Q: A glutamate sits on an acidic helix in the middle of this site, within reach of both binder helices. The target is an FAD/NAD(P)-binding domain-containing protein from Streptomyces sp. ERV7.

Target sequence: MVYALGSRAETTAVPGAAEYAHTIADFEQAVRLRHRVAEIASGGTLAVVGGGLTGVEAAAELAESHPGLRVRLFTGAEDVGAGLSPRARRHLRHALDRLGIGVHPNTAVTAVRPDGLATRDGASFAADAVVWTAGFRVPGPATTASSSSPAPTTARVPSC

Starting minibinder, 64 residues: QSEEERLRRIEEKIERYLERMKRRLDLYAKIIRDNGDGESARRLVEKIIKNMLFSFFIFIVIFI

How do they meet?

A: That glutamate is the target's Glu57. With its neighbors Glu61 and Glu64, it faces arginines on the binder's first helix, while the second helix reaches toward target Phe27 and Ala30. All structures here are modeled, so every effect on binding is a prediction, not a measurement.

Q: What about Arg24Glu/Asp34Val in the binder? Arg24 forms salt bridges with target Glu57 and Glu64, and Asp34 hydrogen-bonds to target Ser85 and His91.

A: The pair is predicted to weaken binding, and no reliable bound structure emerges. Glutamate probably repels the acidic helix, and valine has no side-chain hydrogen bonds to offer. The starting design remains the reference, the best so far.

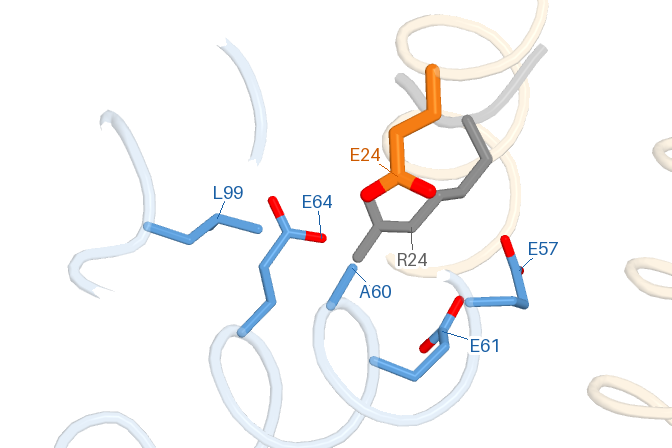
Arg24Glu on the reference pose near target Glu57, Glu61 and Glu64, with the old side chain gray, the new one orange and target residues blue. These views use one predicted model apiece and draw its polar contacts as dashes; the text goes by what most predictions agree on, which may be fewer bonds.

Q: And Phe63Asn, where the phenylalanine rests against target Ser65?

A: It is predicted to be neutral and is not kept. Asparagine hydrogen-bonds to target Glu61 and Ser65, but some packing is lost elsewhere, so gains and losses may cancel.

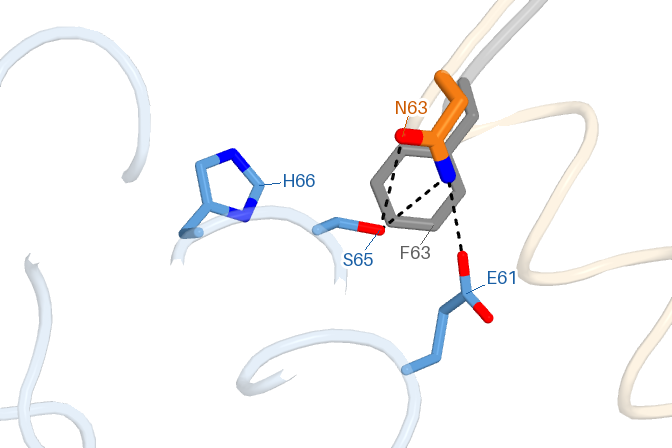
Phe63Asn beside target Glu61, Ser65 and His66.

Q: Take Asn35Tyr/Asn51Trp/Ile62Met. Asn35 hydrogen-bonds to the backbone of target Ser85, Asn51 hydrogen-bonds to target Thr54, and Ile62 leans on target Arg34.

A: This candidate is less likely to bind, by the model, and its placement is uncertain. Large rings in place of small amides may crowd the interface and break those bonds, though no edit is isolated.

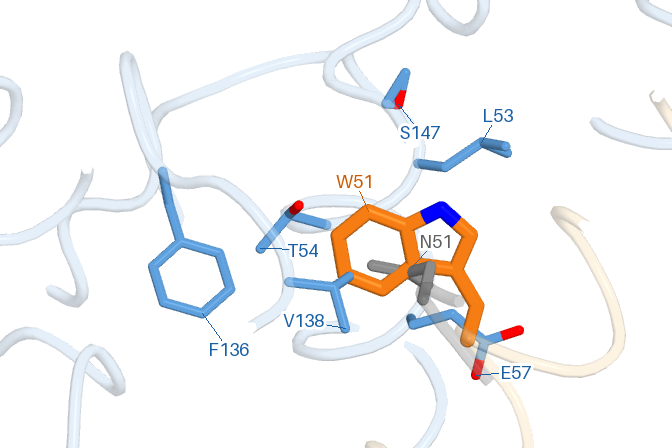
Asn51Trp near target Leu53, Thr54 and Glu57.

Q: How does Leu27Met/Phe54Leu/Phe63Trp fare? Leu27 lies against target His91, Leu92 and Ala95, Phe54 against target Phe136, Val138 and Pro139, and Phe63 against target Ser65.

A: Predicted binding is about unchanged, so the reference stays. Met27 retains target His91 and Leu92, Leu54 shifts to target Ile24, and Trp63 adds target His66. These hydrophobic swaps seem to exchange one set of contacts for a comparable one.

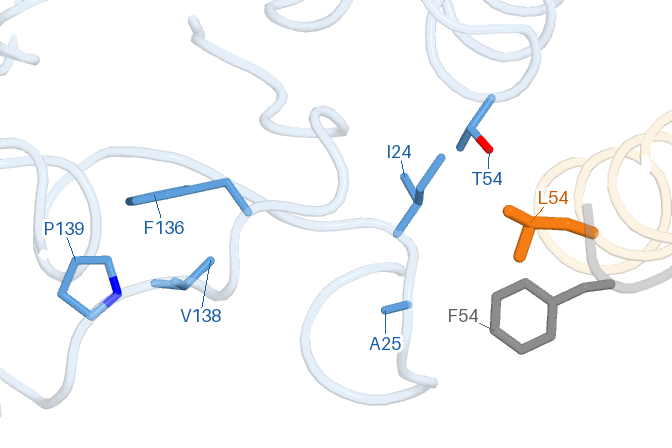
Phe54Leu amid target Ile24, Phe136, Val138 and Pro139.

Q: What of Tyr17Val/Arg23Ala/Leu44Tyr? Tyr17 just grazes target Glu61, Arg23 pairs with target Glu64 near the like-charged Arg98, and Leu44 touches target Leu84.

A: The set is predicted to be deleterious, leaving no trustworthy complex. Alanine cannot make the salt bridge, and tyrosine may be too large beside target Leu84, but the valine could also contribute.

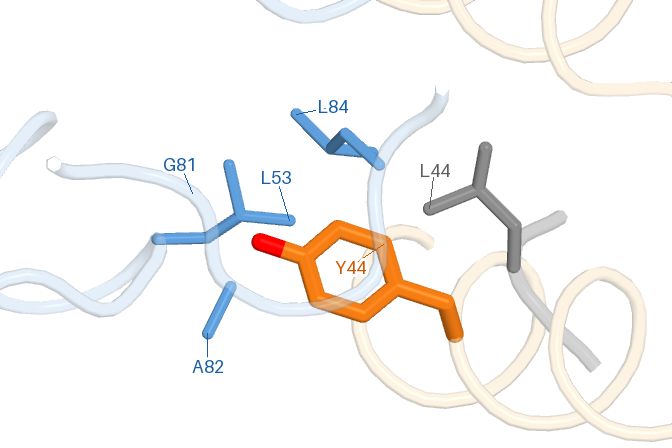
Leu44Tyr near target Leu53 and Leu84.

Q: Consider Arg24Gln/Asp34Phe, again at the arginine bridging target Glu57 and Glu64 and the aspartate bonded to target His91.

A: Binding is predicted to weaken, with no dependable docking. Glutamine is polar but uncharged, so avoiding repulsion may not be enough. Phenylalanine could also fit poorly among target Ser85, Arg87 and His91.

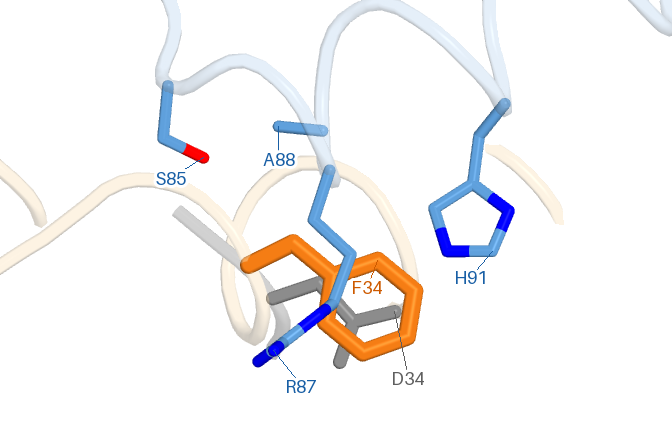
Asp34Phe on the reference pose, with target Ser85, Arg87, Ala88 and His91.

Q: Tyr28 hydrogen-bonds to target Glu57. What does Tyr28Arg do?

A: By the model, it makes the design less likely to bind, and the pose becomes uncertain. Arginine could in principle pair with glutamate, so charge alone seems insufficient. The tyrosine's rigid ring may hold its hydroxyl just where the bond needs it.

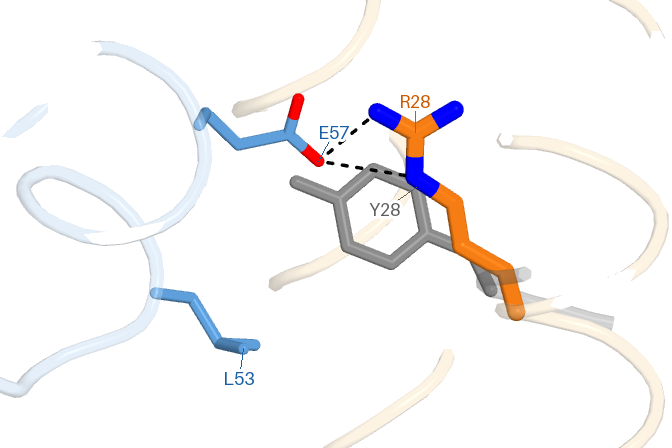
Tyr28Arg with target Leu53 and Glu57.

Q: And Arg23Tyr/Leu27Phe/Val61Leu? Arg23 pairs with target Glu64, Leu27 meets target His91, Leu92 and Ala95, and Val61 sits on target Phe27 and Ala30.

A: Together they are predicted to be deleterious, and the model cannot place the binder with confidence. A salt bridge is removed while both packing residues grow, so lost charge or crowding could be responsible.

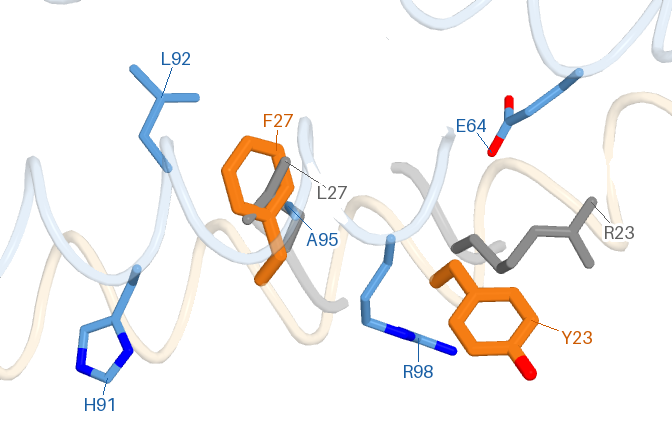
Leu27Phe and Arg23Tyr near target Glu64, His91, Leu92, Ala95 and Arg98.

Q: What about Leu44Lys/Phe54Trp? Leu44 contacts target Leu84, and Phe54 contacts target Phe136, Val138 and Pro139.

A: These edits are predicted to weaken binding and give no convincing complex. Lysine brings a charge to a hydrophobic contact, a plausible cost, although the bulkier tryptophan may share the blame.

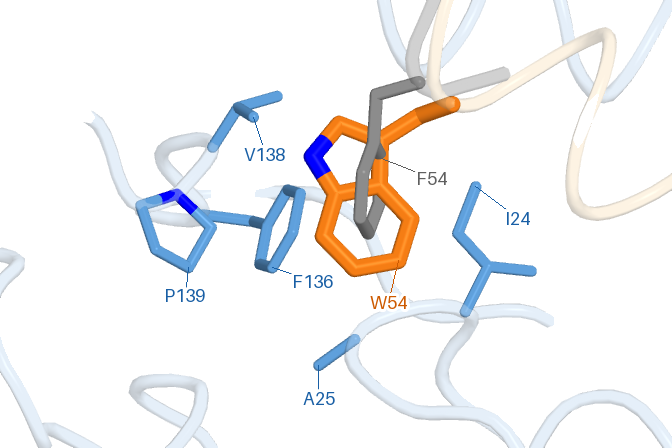
Phe54Trp among target Ile24, Phe136, Val138 and Pro139.

Q: How about Arg24Ala alone, at the residue that pairs with target Glu57 and Glu64?

A: It is predicted to be deleterious, again without a settled pose. Alanine suits a helix and should not clash, which points to the lost salt bridges and packing. That also fits the glutamate and glutamine candidates.

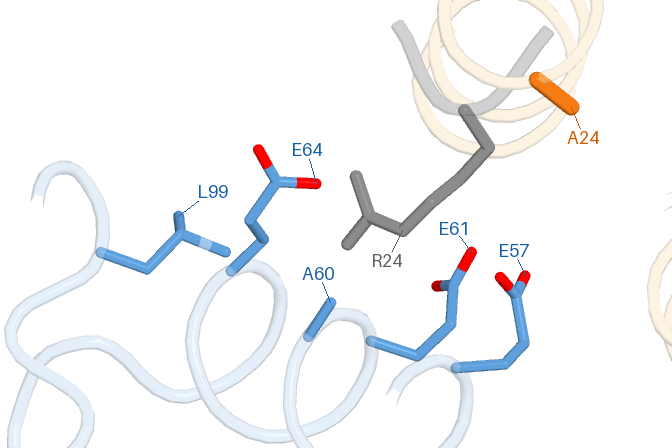
Arg24Ala on the reference pose, facing target Glu57, Ala60, Glu61 and Glu64.

Q: Take Ile31Val/Val61Thr/Ile62Arg. Ile31 touches target Leu84 and Leu92, Val61 touches target Phe27 and Ala30 and has a backbone hydrogen bond with target Arg34, and Ile62 rests on that arginine.

A: This candidate is predicted to strengthen binding and becomes the reference. Val31 meets target Ala88 and Leu92. Thr61 keeps the valine's contacts and adds packing with target Val31 and Arg34. Arg62 hydrogen-bonds to target His66 and the backbone of Ser65. The helix end may be better anchored by polar residues, but this comparison cannot divide the credit.

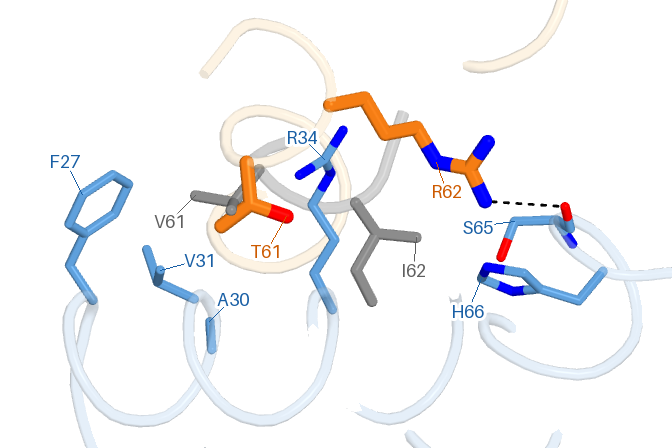
Val61Thr and Ile62Arg, with the old binder laid onto the new pose, near target Phe27, Arg34, Ser65 and His66.

Q: From there, what does Tyr28Gln/Ile60Met/Thr61Val do? Tyr28 bonds to target Glu57, Ile60 touches target Phe27, and Thr61 lies against target Phe27, Ala30, Val31 and Arg34.

A: It is far less likely to bind, by the model, with no credible arrangement. Glutamine may not reproduce the tyrosine's reach, and the other edits may disturb the fit around target Phe27.

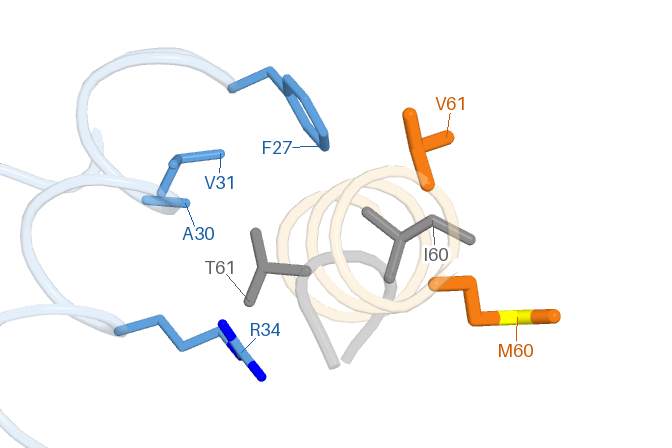
Thr61Val and Ile60Met on the reference pose, beside target Phe27, Ala30, Val31 and Arg34.

Q: And Tyr28Asn/Leu44Phe? Tyr28 has its bond to target Glu57, and Leu44 now touches both Leu53 and Leu84 of the target.

A: The pair is predicted to weaken binding greatly, and the binder's position is unresolved. Asparagine is probably too short to reach the glutamate, and phenylalanine may crowd the leucines.

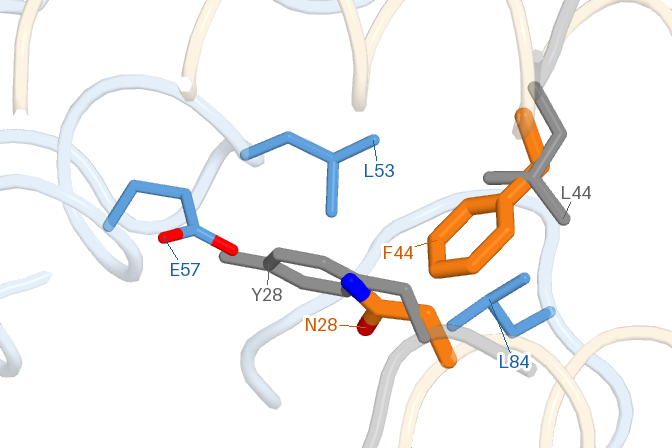
Leu44Phe and Tyr28Asn with target Leu53, Glu57 and Leu84.

Q: What of Phe54Arg/Ile58Leu? In this reference, Phe54 lies on target Ile24, Ala25 and Thr54, and Ile58 on target Ile24 and Glu61.

A: They are predicted to be beneficial, and both carry forward. Arg54 packs against target Ile24 and Phe136 without a salt bridge. Leu58 reaches target Ala30, Leu33 and Leu62, a more uniformly hydrophobic setting. That may outweigh the hydrogen bonds lost at binder Thr61 and Arg62, though neither edit is tested alone.

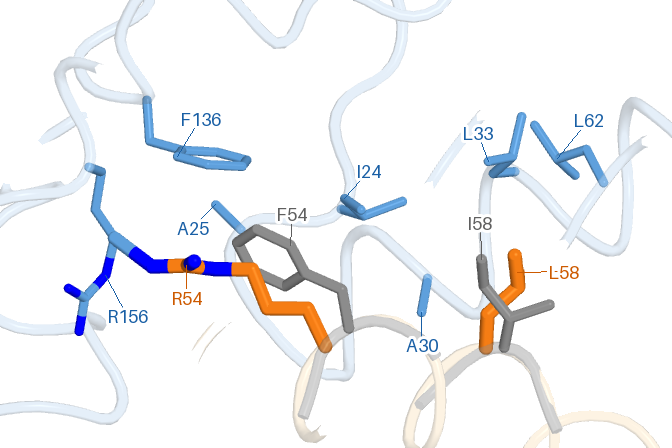
Phe54Arg and Ile58Leu near target Ile24, Ala30, Leu33, Leu62 and Phe136.

Q: How does Tyr17Phe fare, given that the tyrosine only brushes target Glu61?

A: The design is more likely to bind, by the model, and becomes the reference. Phenylalanine hardly touches the target either, so its own contacts do not explain the gain. Elsewhere, binder Tyr28 adds packing on target Glu57, and binder Thr61 regains its backbone bond with target Arg34, suggesting a subtle repositioning.

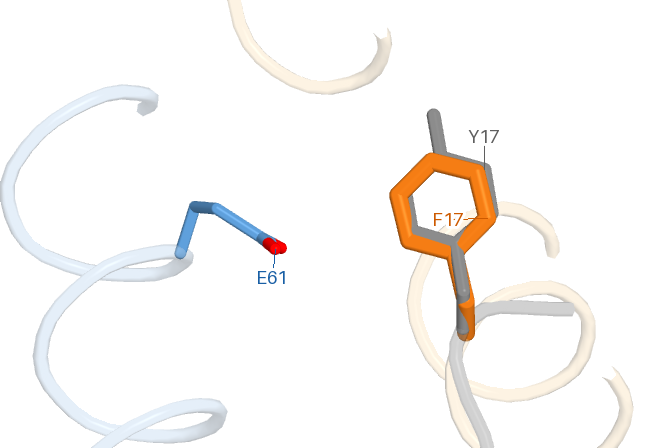
Tyr17Phe beside target Glu61.

Q: What about Thr61Val alone? The threonine touches target Phe27, Ala30, Val31 and Arg34, with a backbone hydrogen bond to that arginine.

A: It is predicted to be strongly deleterious and is dropped. Valine keeps the backbone bond but loses target Ala30, while binder Lys47 and Asn51 lose contacts with target Leu53. The hydroxyl may help seat the helix, although it makes no identified bond with the target. The starting design docks with valine here, so the effect may depend on the surrounding edits.

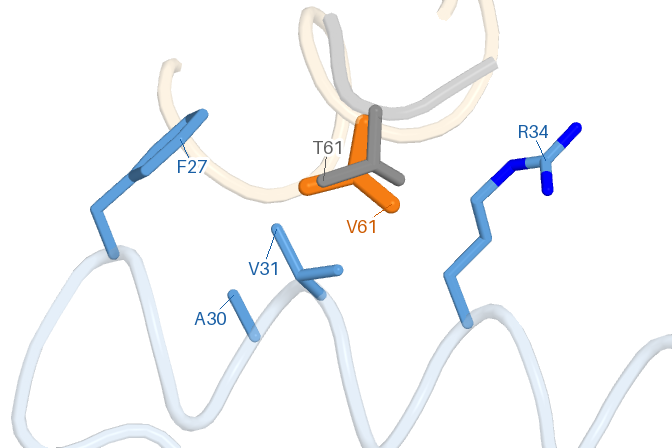
Thr61Val with target Phe27, Ala30, Val31 and Arg34.

Q: Which design is best overall?

A: The one carrying Tyr17Phe/Ile31Val/Phe54Arg/Ile58Leu/Val61Thr/Ile62Arg. It is predicted to bind far better than the start, with a confidently modeled interface.

Its sequence: QSEEERLRRIEEKIERFLERMKRRLDLYAKVIRDNGDGESARRLVEKIIKNMLRSFFLFITRFI

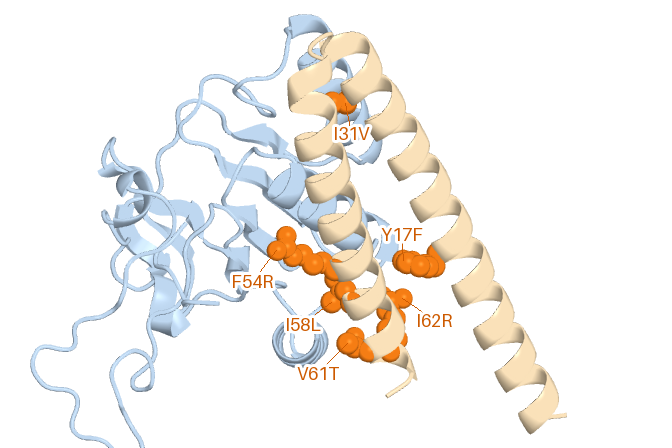
The final complex, with the target pale blue, the binder pale orange and side chains that differ from the start as orange spheres.

Q: What does this target want from a binder?

A: The predictions favor arginines at binder positions 20, 23 and 24 facing target Glu57, Glu61 and Glu64, with Tyr28 bonded to that first glutamate. Single edits support Arg24 and Tyr28, as well as Thr61 against the target's Phe27 to Arg34 stretch and Phe17 at the rim.

On less direct evidence, they favor moderate-sized hydrophobic residues at binder positions 27, 31, 44 and 58, against target Leu92, Leu84 and Ala30. Binder Asp34, Asn35, Asn51 and Arg62 supply hydrogen bonds to target His91, Ser85, Thr54 and His66. Binder positions 54 and 63 appear more tolerant.

The predictions argue against removing the charge of binder Arg24, replacing Tyr28 with a polar non-aromatic residue, or returning Thr61 to valine. More tentatively, they discourage bulk or charge at binder position 44 and large rings in place of the small hydrogen-bonding residues.